Side-chain swaps in a minibinder against a bacterial Roadblock/LAMTOR2 protein

The starting design is an 83-residue helical minibinder that rests its second and fourth helices against a bacterial Roadblock/LAMTOR2 domain-containing protein. All structures and effects of sequence changes here are inferred from computation, with nothing measured.

Target sequence: MLGLEGKLRGILSRLNQAAPEIQASAVVSMDGLMLASALPPGTNDDDIAAIAATLLGLGDRTVQEFQHGRLQQVYVKGDRGYTIITNTGQDNVLVVVTDENVKLGIIFLHIKLAAKEITHTFLHLLDASDQSASPPTYPG

Starting binder: SKLEEALKEVEKLKKEILGDKPSEAFNKAYRELGKFAKDLDEEDALKVKEYVKERAHPAFEKRVERFFNTLLILARARKEAAQ

Computed backbone of the complex, before any changes:
């Protein structure tokens, strides 16, 4: 039976195979805890987790300041690649790093599908845990 | 034990984890604590949570809850996979 990390790694591996422009992908908590990754050799997990946590913190402040609701996605475009961070619910995100050749419409579709699979994985665990009714909240 | 290592890490990082000013050092401290605490079982994760919660600045209570909820999910997932 696959544990949570194994299930998440399977989702990331399928995502990376679907789009060869993907250089790295990961599932990270809002606080920067790496839950699973599919990274090339030599990639520093801490760097990706730190970058994601910083961007999420600023993204959360942004949507709160302008009353845009819950942060859904952070999109960073460089001239040689993209970093796309997508909310998967349950205080987790999907991080995807691509080169500049990616076709954005296609990559956003693959990201949406992978994020749904990740969400379903966490919802299974929550149904088993008999959690309280309160939704997560963000500190100011 | 893993619990003892995690509590020692909280003490090592307490200036950042238990302080009243959010910063990159604060975020890094929680990531480092996570490396020590992610393998804790549910009982031990709750002990570390209560240790931090009793000492943390009240402004960060919700962030502490969020961080440890993730650790509890991980512990429950490992228990489910072992069955």
């Amino acid at each position: 039976m696959l544990g949570l990390e194994g299930k998440l790694r399977g989702i990331l591996s399928r995502l990376n195979q679907a789009a060869p422009e993907i250089q790295a992908s990961a599932v990270v908590s809002m606080d920067g805890l790496m839950l699973a990754s599919a990274l090339p050799p030599g990639t520093n997990d801490d760097d990706i987790a730190a970058i994601a946590a910083t961007l999420l913190g600023l993204g959360d402040r942004t949507v709160q300041e302008f009353q845009h609701g819950r942060l859904q996605q952070v999109y960073v475009k460089g001239d040689r690649g993209y970093t796309i961070i997508t909310n998967t619910g349950q205080d987790n995100v999907l991080v995807v790093v691509t080169d500049e050749n990616v076709k954005l419409g296609i990559i956003f579709l693959h990201i949406k599908l992978a994020a749904k699979e990740i969400t379903h994985t966490f919802l299974h665990l929550l149904d088993a845990s008999d959690q309280s009714a309160s939704p997560p909240t963000y500190p100011g | 034990s893993k619990l003892e290592e995690a509590l020692k890490e909280v003490e090592k990082l307490k200036k950042e984890i238990l302080g009243d000013k959010p910063s990159e050092a604060f975020n890094k401290a929680y990531r480092e604590l996570g490396k020590f605490a992610k393998d804790l079982d549910e009982e031990d994760a709750l002990k570390v949570k209560e240790y931090v919660k009793e000492r943390a600045h009240p402004a960060f209570e919700k962030r502490v809850e969020r961080f440890f909820n993730t650790l509890l999910i991980l512990a429950r997932a490992r228990k489910e996979a072992a069955q």

On binder helix 2, E24 hydrogen-bonds to target T54, R31 lies against target G32, A49 and A50, and K35 forms a salt bridge with target D46, which also has the binder's like-charged E32 nearby. On helix 4, R63 and R66 pair with target D31, and F67 leans on that same residue. Further along, I73, L74 and A77 meet a hydrophobic patch made of target L4, L35, L125 and L126.

Every swap is in the binder and is made on the baseline, meaning the best design so far.

1. In the R66Q, F67Y, E80Q variant, the predicted bond with the target is weaker than in the baseline. R66 offers a positive charge to target D31 and also touches target M30 and D91. Neutral glutamine cannot keep that salt bridge, which is a plausible cost. However, the variant has no reliable modelled placement, and the added hydroxyl at 67 or the lost charge at 80 could also matter.

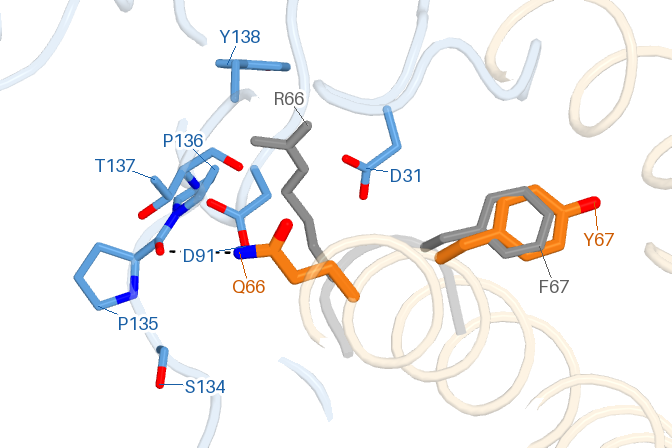
R66Q and F67Y near target D31 and D91, with old side chains in gray, new ones in orange and target residues in blue. In every panel, a dashed line is a polar contact in that particular model; only those that persist from model to model count as bonds in the text.

2. The E24K, L71V, L74Y variant shows reduced predicted binding. These swaps reverse the charge of the residue bonded to target T54, shorten a leucine that grazes target L33, and put a large polar ring where L74 meets target L35. Any of them could hurt, and the modelled complex is too uncertain to say which.

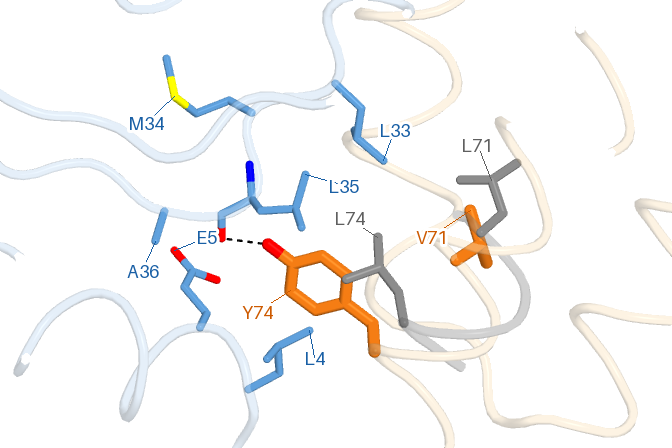
L74Y and L71V with target L4, L33, M34 and L35.

3. With L13M, R31K and H57N, the binder likely ranks below the baseline. Only R31 has steady target contacts beforehand, at G32, A49 and A50. Lysine keeps its charge but loses the flat guanidinium group that may suit such small residues. That remains a guess, since no dependable binding mode emerges.

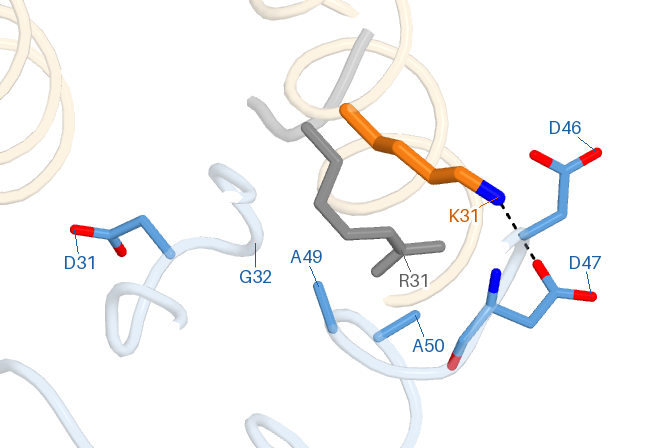
R31K with target G32, D46, A49 and A50.

4. F67R, A81Y and Q83F leave a weaker predicted binder. Arginine at 67 might seem a natural partner for target D31, but R63 and R66 already serve it, so positive charge may become crowded. The other swaps add rings at the binder's tail, where A81 only brushes the target's N-terminus. The new contacts cannot be established.

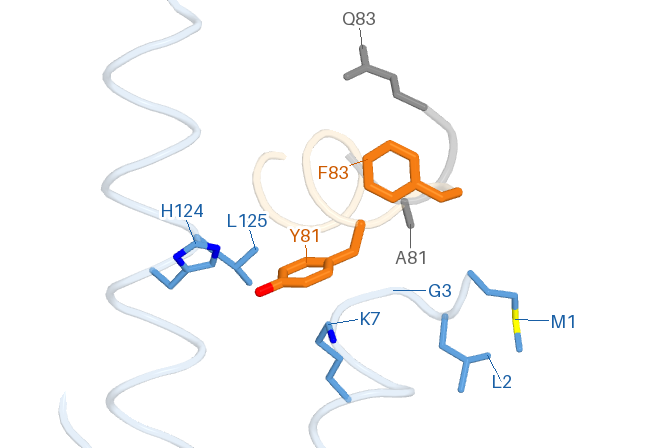
A81Y and Q83F near target M1, L2, G3 and L125.

5. In the K62P, R76Y, Q83W variant, the modelled bond is weaker than in the baseline. R76 rests on target S129, while K62 and Q83 have no lasting target contact. Proline lacks a backbone NH and could disrupt helix 4, which carries much of the interface, though the uncertain docking leaves this unconfirmed.

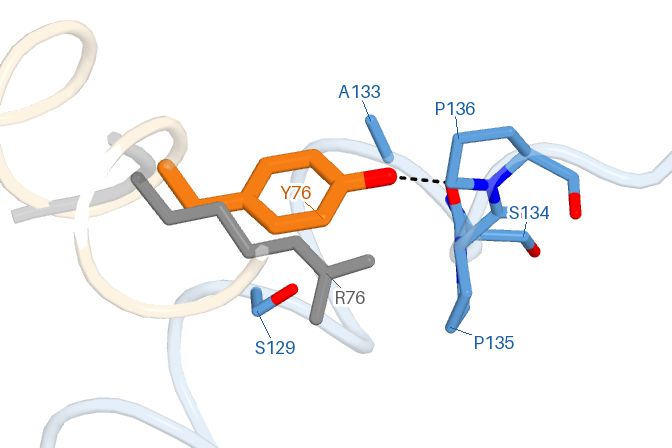
R76Y with target S129 and A133 to P136.

6. The P22E variant shows improved predicted binding and becomes the baseline. Neither residue at this loop position holds a target contact, and the only other change is that binder R31 loses touch with target A49, so contacts do not explain the gain. Replacing a rigid proline may let the loop and the following helix 2 settle more favorably.

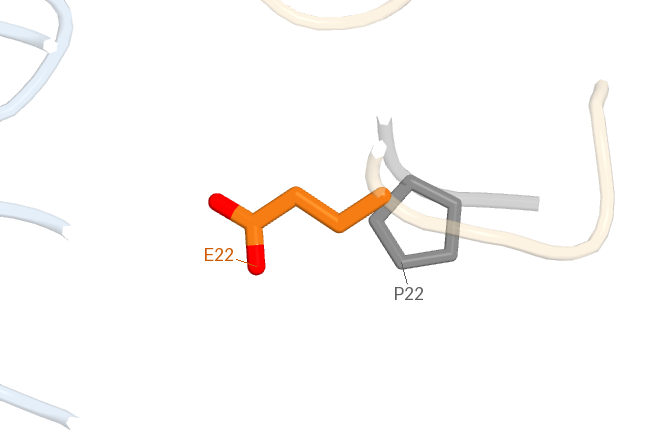
P22E, with no target residue close enough to be drawn.

7. With E16D, K38M and F67L, the binder likely ranks far below the baseline. Only F67 is in steady contact beforehand, against target D31, and leucine offers less surface there. Aspartate also supports a helix less well than glutamate, so E16D could unsettle helix 1. With no trustworthy placement, the swaps cannot be told apart.

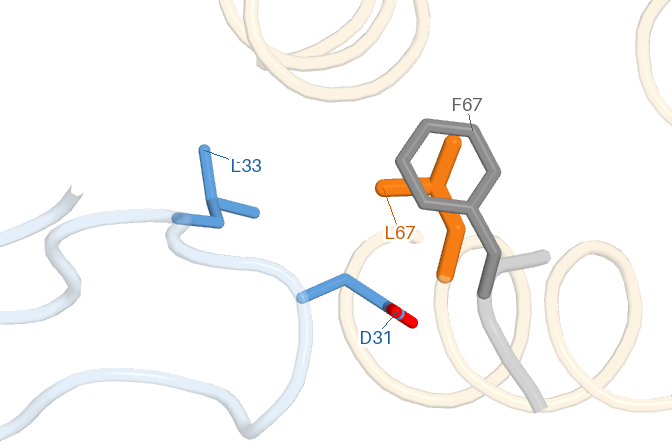
F67L beside target D31 and L33.

8. R63K, A77L and E80K leave a much weaker predicted binder. A77 nestles against target L4 and L125, where a leucine may simply not fit. R63K also alters a salt-bridging partner of target D31, and E80K reverses a charge at the rim. Crowding is only an inference, because the model finds no convincing arrangement.

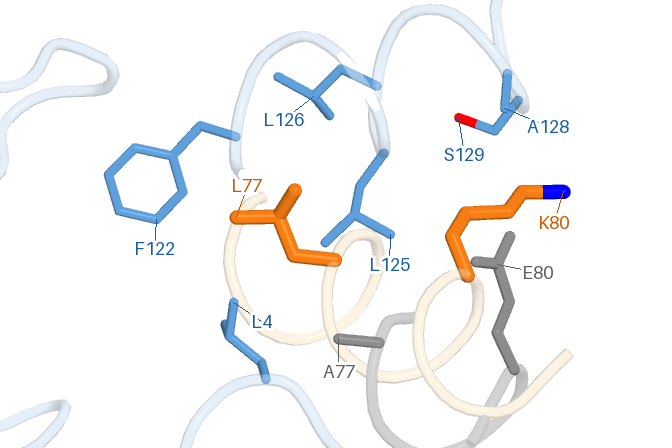
A77L and E80K with target L4, L125, A128 and S129.

9. In the L18F, K38M, I73L variant, the predicted bond is stronger than in the baseline, and all three swaps carry forward. M38 reaches target L33, where lysine had no steady contact. L73 lies against target F122 and L125, whereas isoleucine met L126, and F18 stays off the target. Better hydrophobic contact is a reasonable explanation, though no single swap can claim the gain.

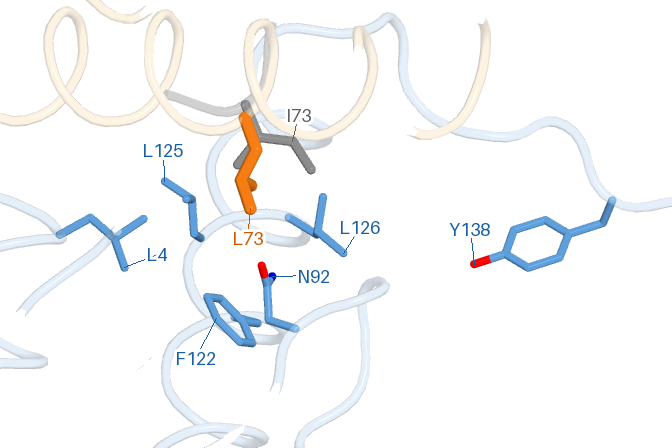
I73L with target L4, F122, L125 and L126.

10. The E22Q, L74D, E80D variant shows sharply reduced predicted binding. L74D is the main suspect: it replaces a leucine lying on target L35 with a carboxylate, which is costly to strip of water. The milder swaps in the loop and at the rim cannot be cleared, and the variant does not dock reliably.

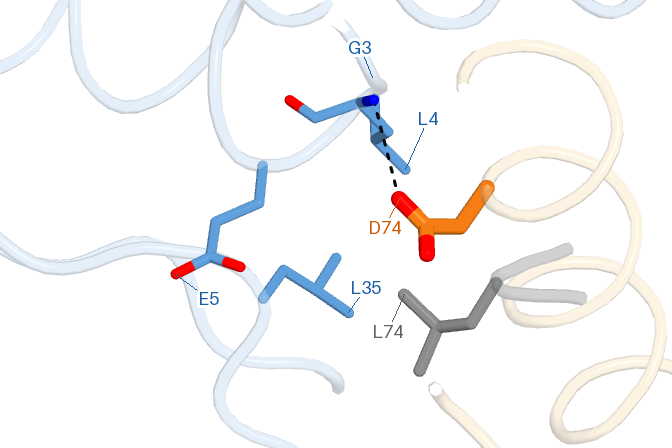
L74D with target G3, L4, E5 and L35.

11. With E24V alone, the binder likely ranks far below the baseline. By now E24 only grazes target T54, and valine has no steady contact, so the visible change is too small to explain the drop. Glutamate may help stabilize the start of helix 2, where negative charge is generally favorable and a beta-branched valine is less so.

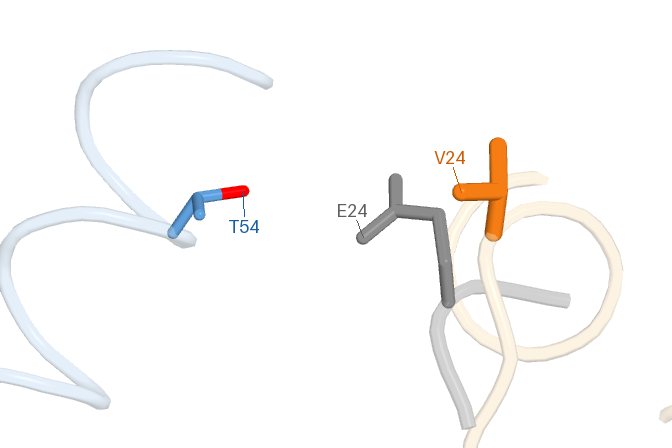
E24V near target T54.

12. A81N leaves a predicted binder about as good as the baseline, and is not kept. Alanine skims target M1 and G3, while asparagine sits more firmly on G3 and binder E80 settles against target L125. Extra contact at this edge seems to buy little.

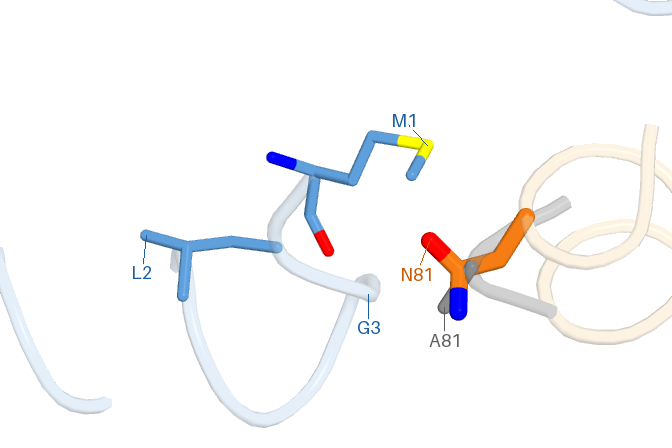
A81N beside target M1, L2 and G3.

13. In the K35Y variant, the computed bond is weaker than in the baseline. Tyrosine gives up the salt bridge with target D46 and leans on target L33, while binder F67 and T70 lose their own contacts with L33. The ring appears to sacrifice a charge pair just to take over surface that was already covered.

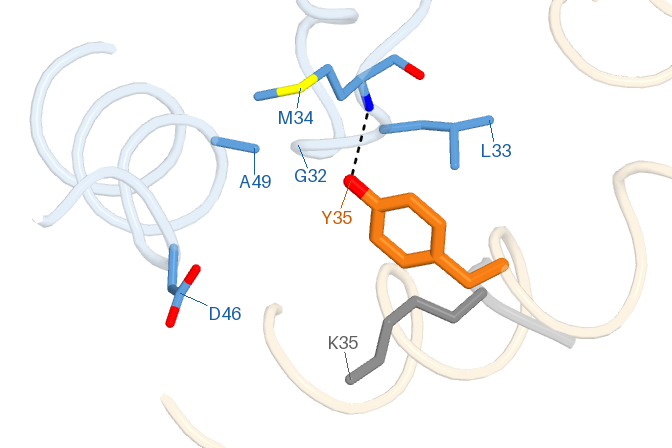
K35Y with target G32, L33, M34 and D46.

14. The F36K, M38K, L74M variant shows reduced predicted binding. Returning to lysine at 38 loses the contact with target L33, and M74 only brushes target L33 and L35 where leucine sat firmly on L35. Position 36 has no steady target contact either way, but losing its ring could affect the binder's fold. Thinner hydrophobic contact is a plausible cause.

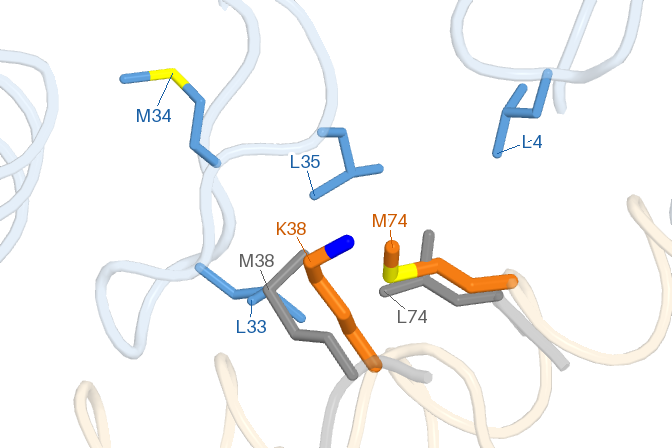
L74M and M38K with target L4, L33, M34 and L35.

15. With L13N, A45L and F67L, the binder likely ranks above the baseline, and this design takes its place. Positions 13 and 45 stay off the target. L67 keeps the contact with target D31, but both it and binder T70 let go of target L33. Binder L73 gains target L126, while R63 keeps its salt bridge with less close packing, and E32 moves near the like-charged target D46.

These mixed changes offer no clear explanation. F67L also appeared in design 7, so its company and background evidently matter.

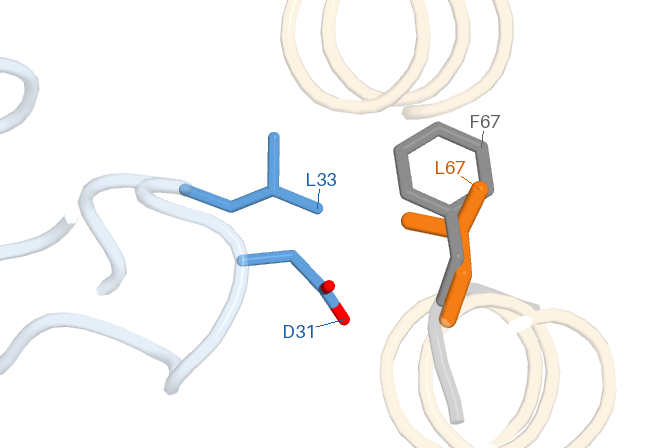
F67L with target D31 and L33.

16. R63K, L73Y and E80K leave a weaker predicted binder, despite contacts that look promising. K63 still pairs with target D31, and K80 rests on target L125. Y73 retains target F122, L125 and L126, adds L4, and hydrogen-bonds to the F122 backbone. The contacts do not account for the loss. R63K and E80K were also in design 8, so the tyrosine need not be responsible.

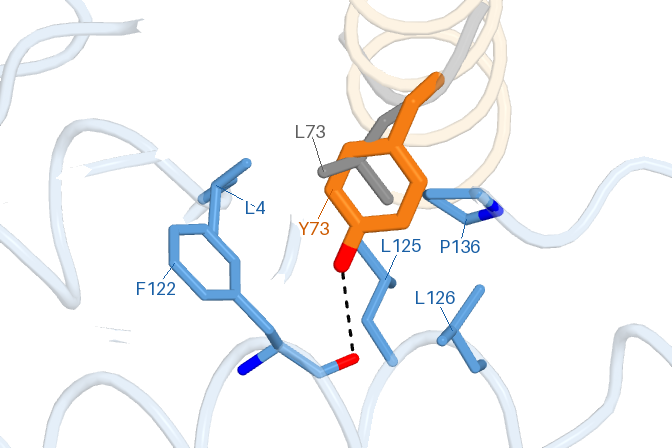
L73Y with target L4, F122, L125 and L126.

17. In the L67N variant, the predicted bond is far weaker than in the baseline. Asparagine hydrogen-bonds to target D31, where leucine simply lay against it. The new bond may not repay the cost of shedding water, and a nonpolar neighbor may better shelter the salt bridges from binder R63 and R66. Asparagine is also a poorer helix former.

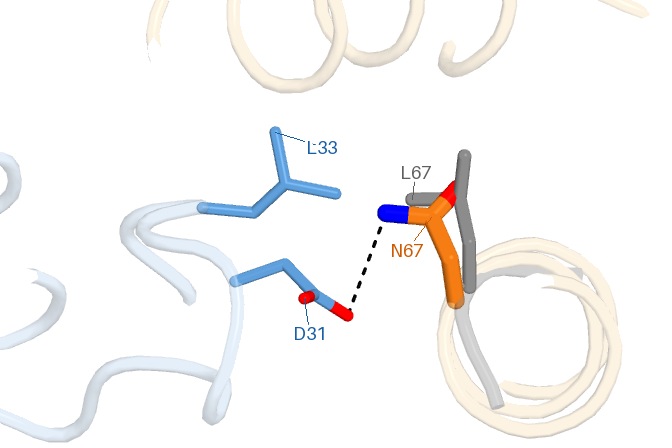
L67N beside target D31 and L33.

18. The R76L variant shows essentially unchanged predicted binding, so R76 stays. Arginine just reaches target S129, whereas leucine contacts target L125, L126 and S129, and binder E80 closes on L125. As at position 81, more contact along the rim brings no clear benefit.

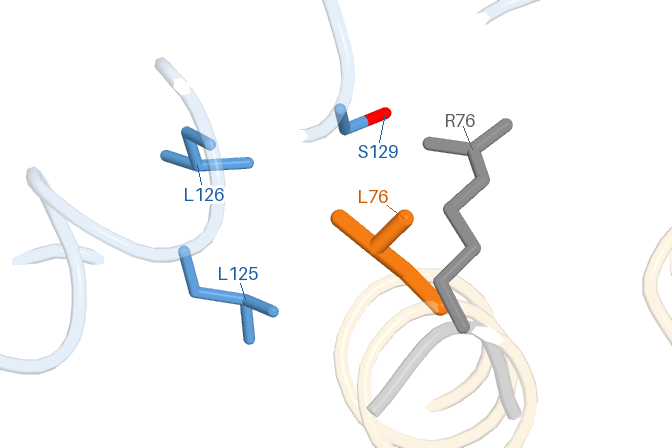
R76L with target L125, L126 and S129.

19. With L67Y, L73M and L74Y, the binder likely ranks below the baseline. Y67 keeps target D31 and adds L33, M73 keeps target F122 and L126 but loses L125, and Y74 still meets target L35. The lost contact or the polar bulk of the tyrosines could be at fault. Both tyrosines appeared in earlier weaker designs, but never alone.

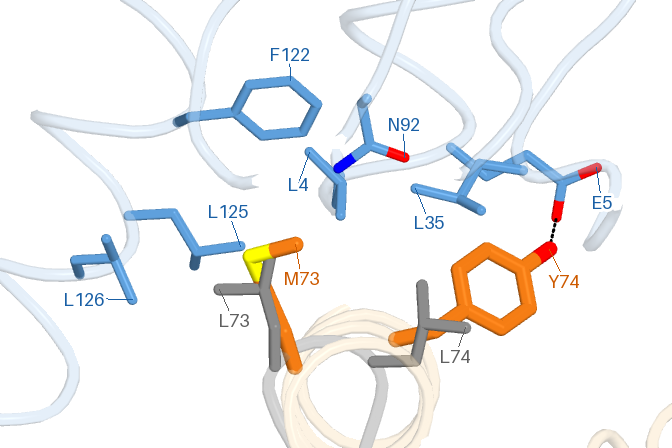
L73M and L74Y with target L4, L35, F122, L125 and L126.

The best design overall is number 15, carrying L13N, L18F, P22E, K38M, A45L, F67L and I73L. It is predicted to bind far better than the start, with a confidently modelled interface.

Final binder: SKLEEALKEVEKNKKEIFGDKESEAFNKAYRELGKFAMDLDEEDLLKVKEYVKERAHPAFEKRVERLFNTLLLLARARKEAAQ

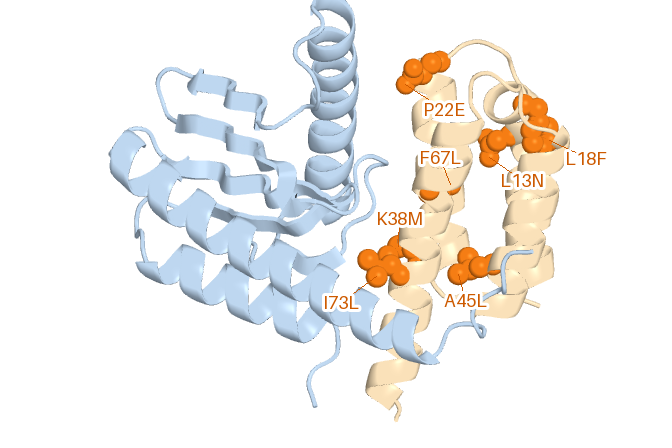
The final complex, with the target in pale blue, the binder in pale orange and side chains that differ from the start as orange spheres.

For this target, the predictions favor positive charges facing its aspartates. In the final model, binder R63 and R66 pair with target D31, R66 also reaches D60, and R31 and K35 pair with D46. The most direct evidence is for K35, where tyrosine alone lowers predicted binding. Beside these charges, position 67 favors a nonpolar side chain, with leucine far ahead of asparagine despite the latter's hydrogen bond.

The hydrophobic patch appears to suit modest aliphatic residues: binder L73 against target F122, L125 and L126, L74 against L35, and A77 against L4 and L125. Designs with tyrosine at 73 or 74, aspartate at 74 or leucine at 77 all fare worse, although each includes other swaps.

Around helix 2, the predictions favor glutamate over proline at 22 and over valine at 24, even with little or no target contact. They argue against giving up a salt bridge for an aromatic contact or making position 67 polar, and they offer little reward for the extra rim contacts tried at 76 and 81.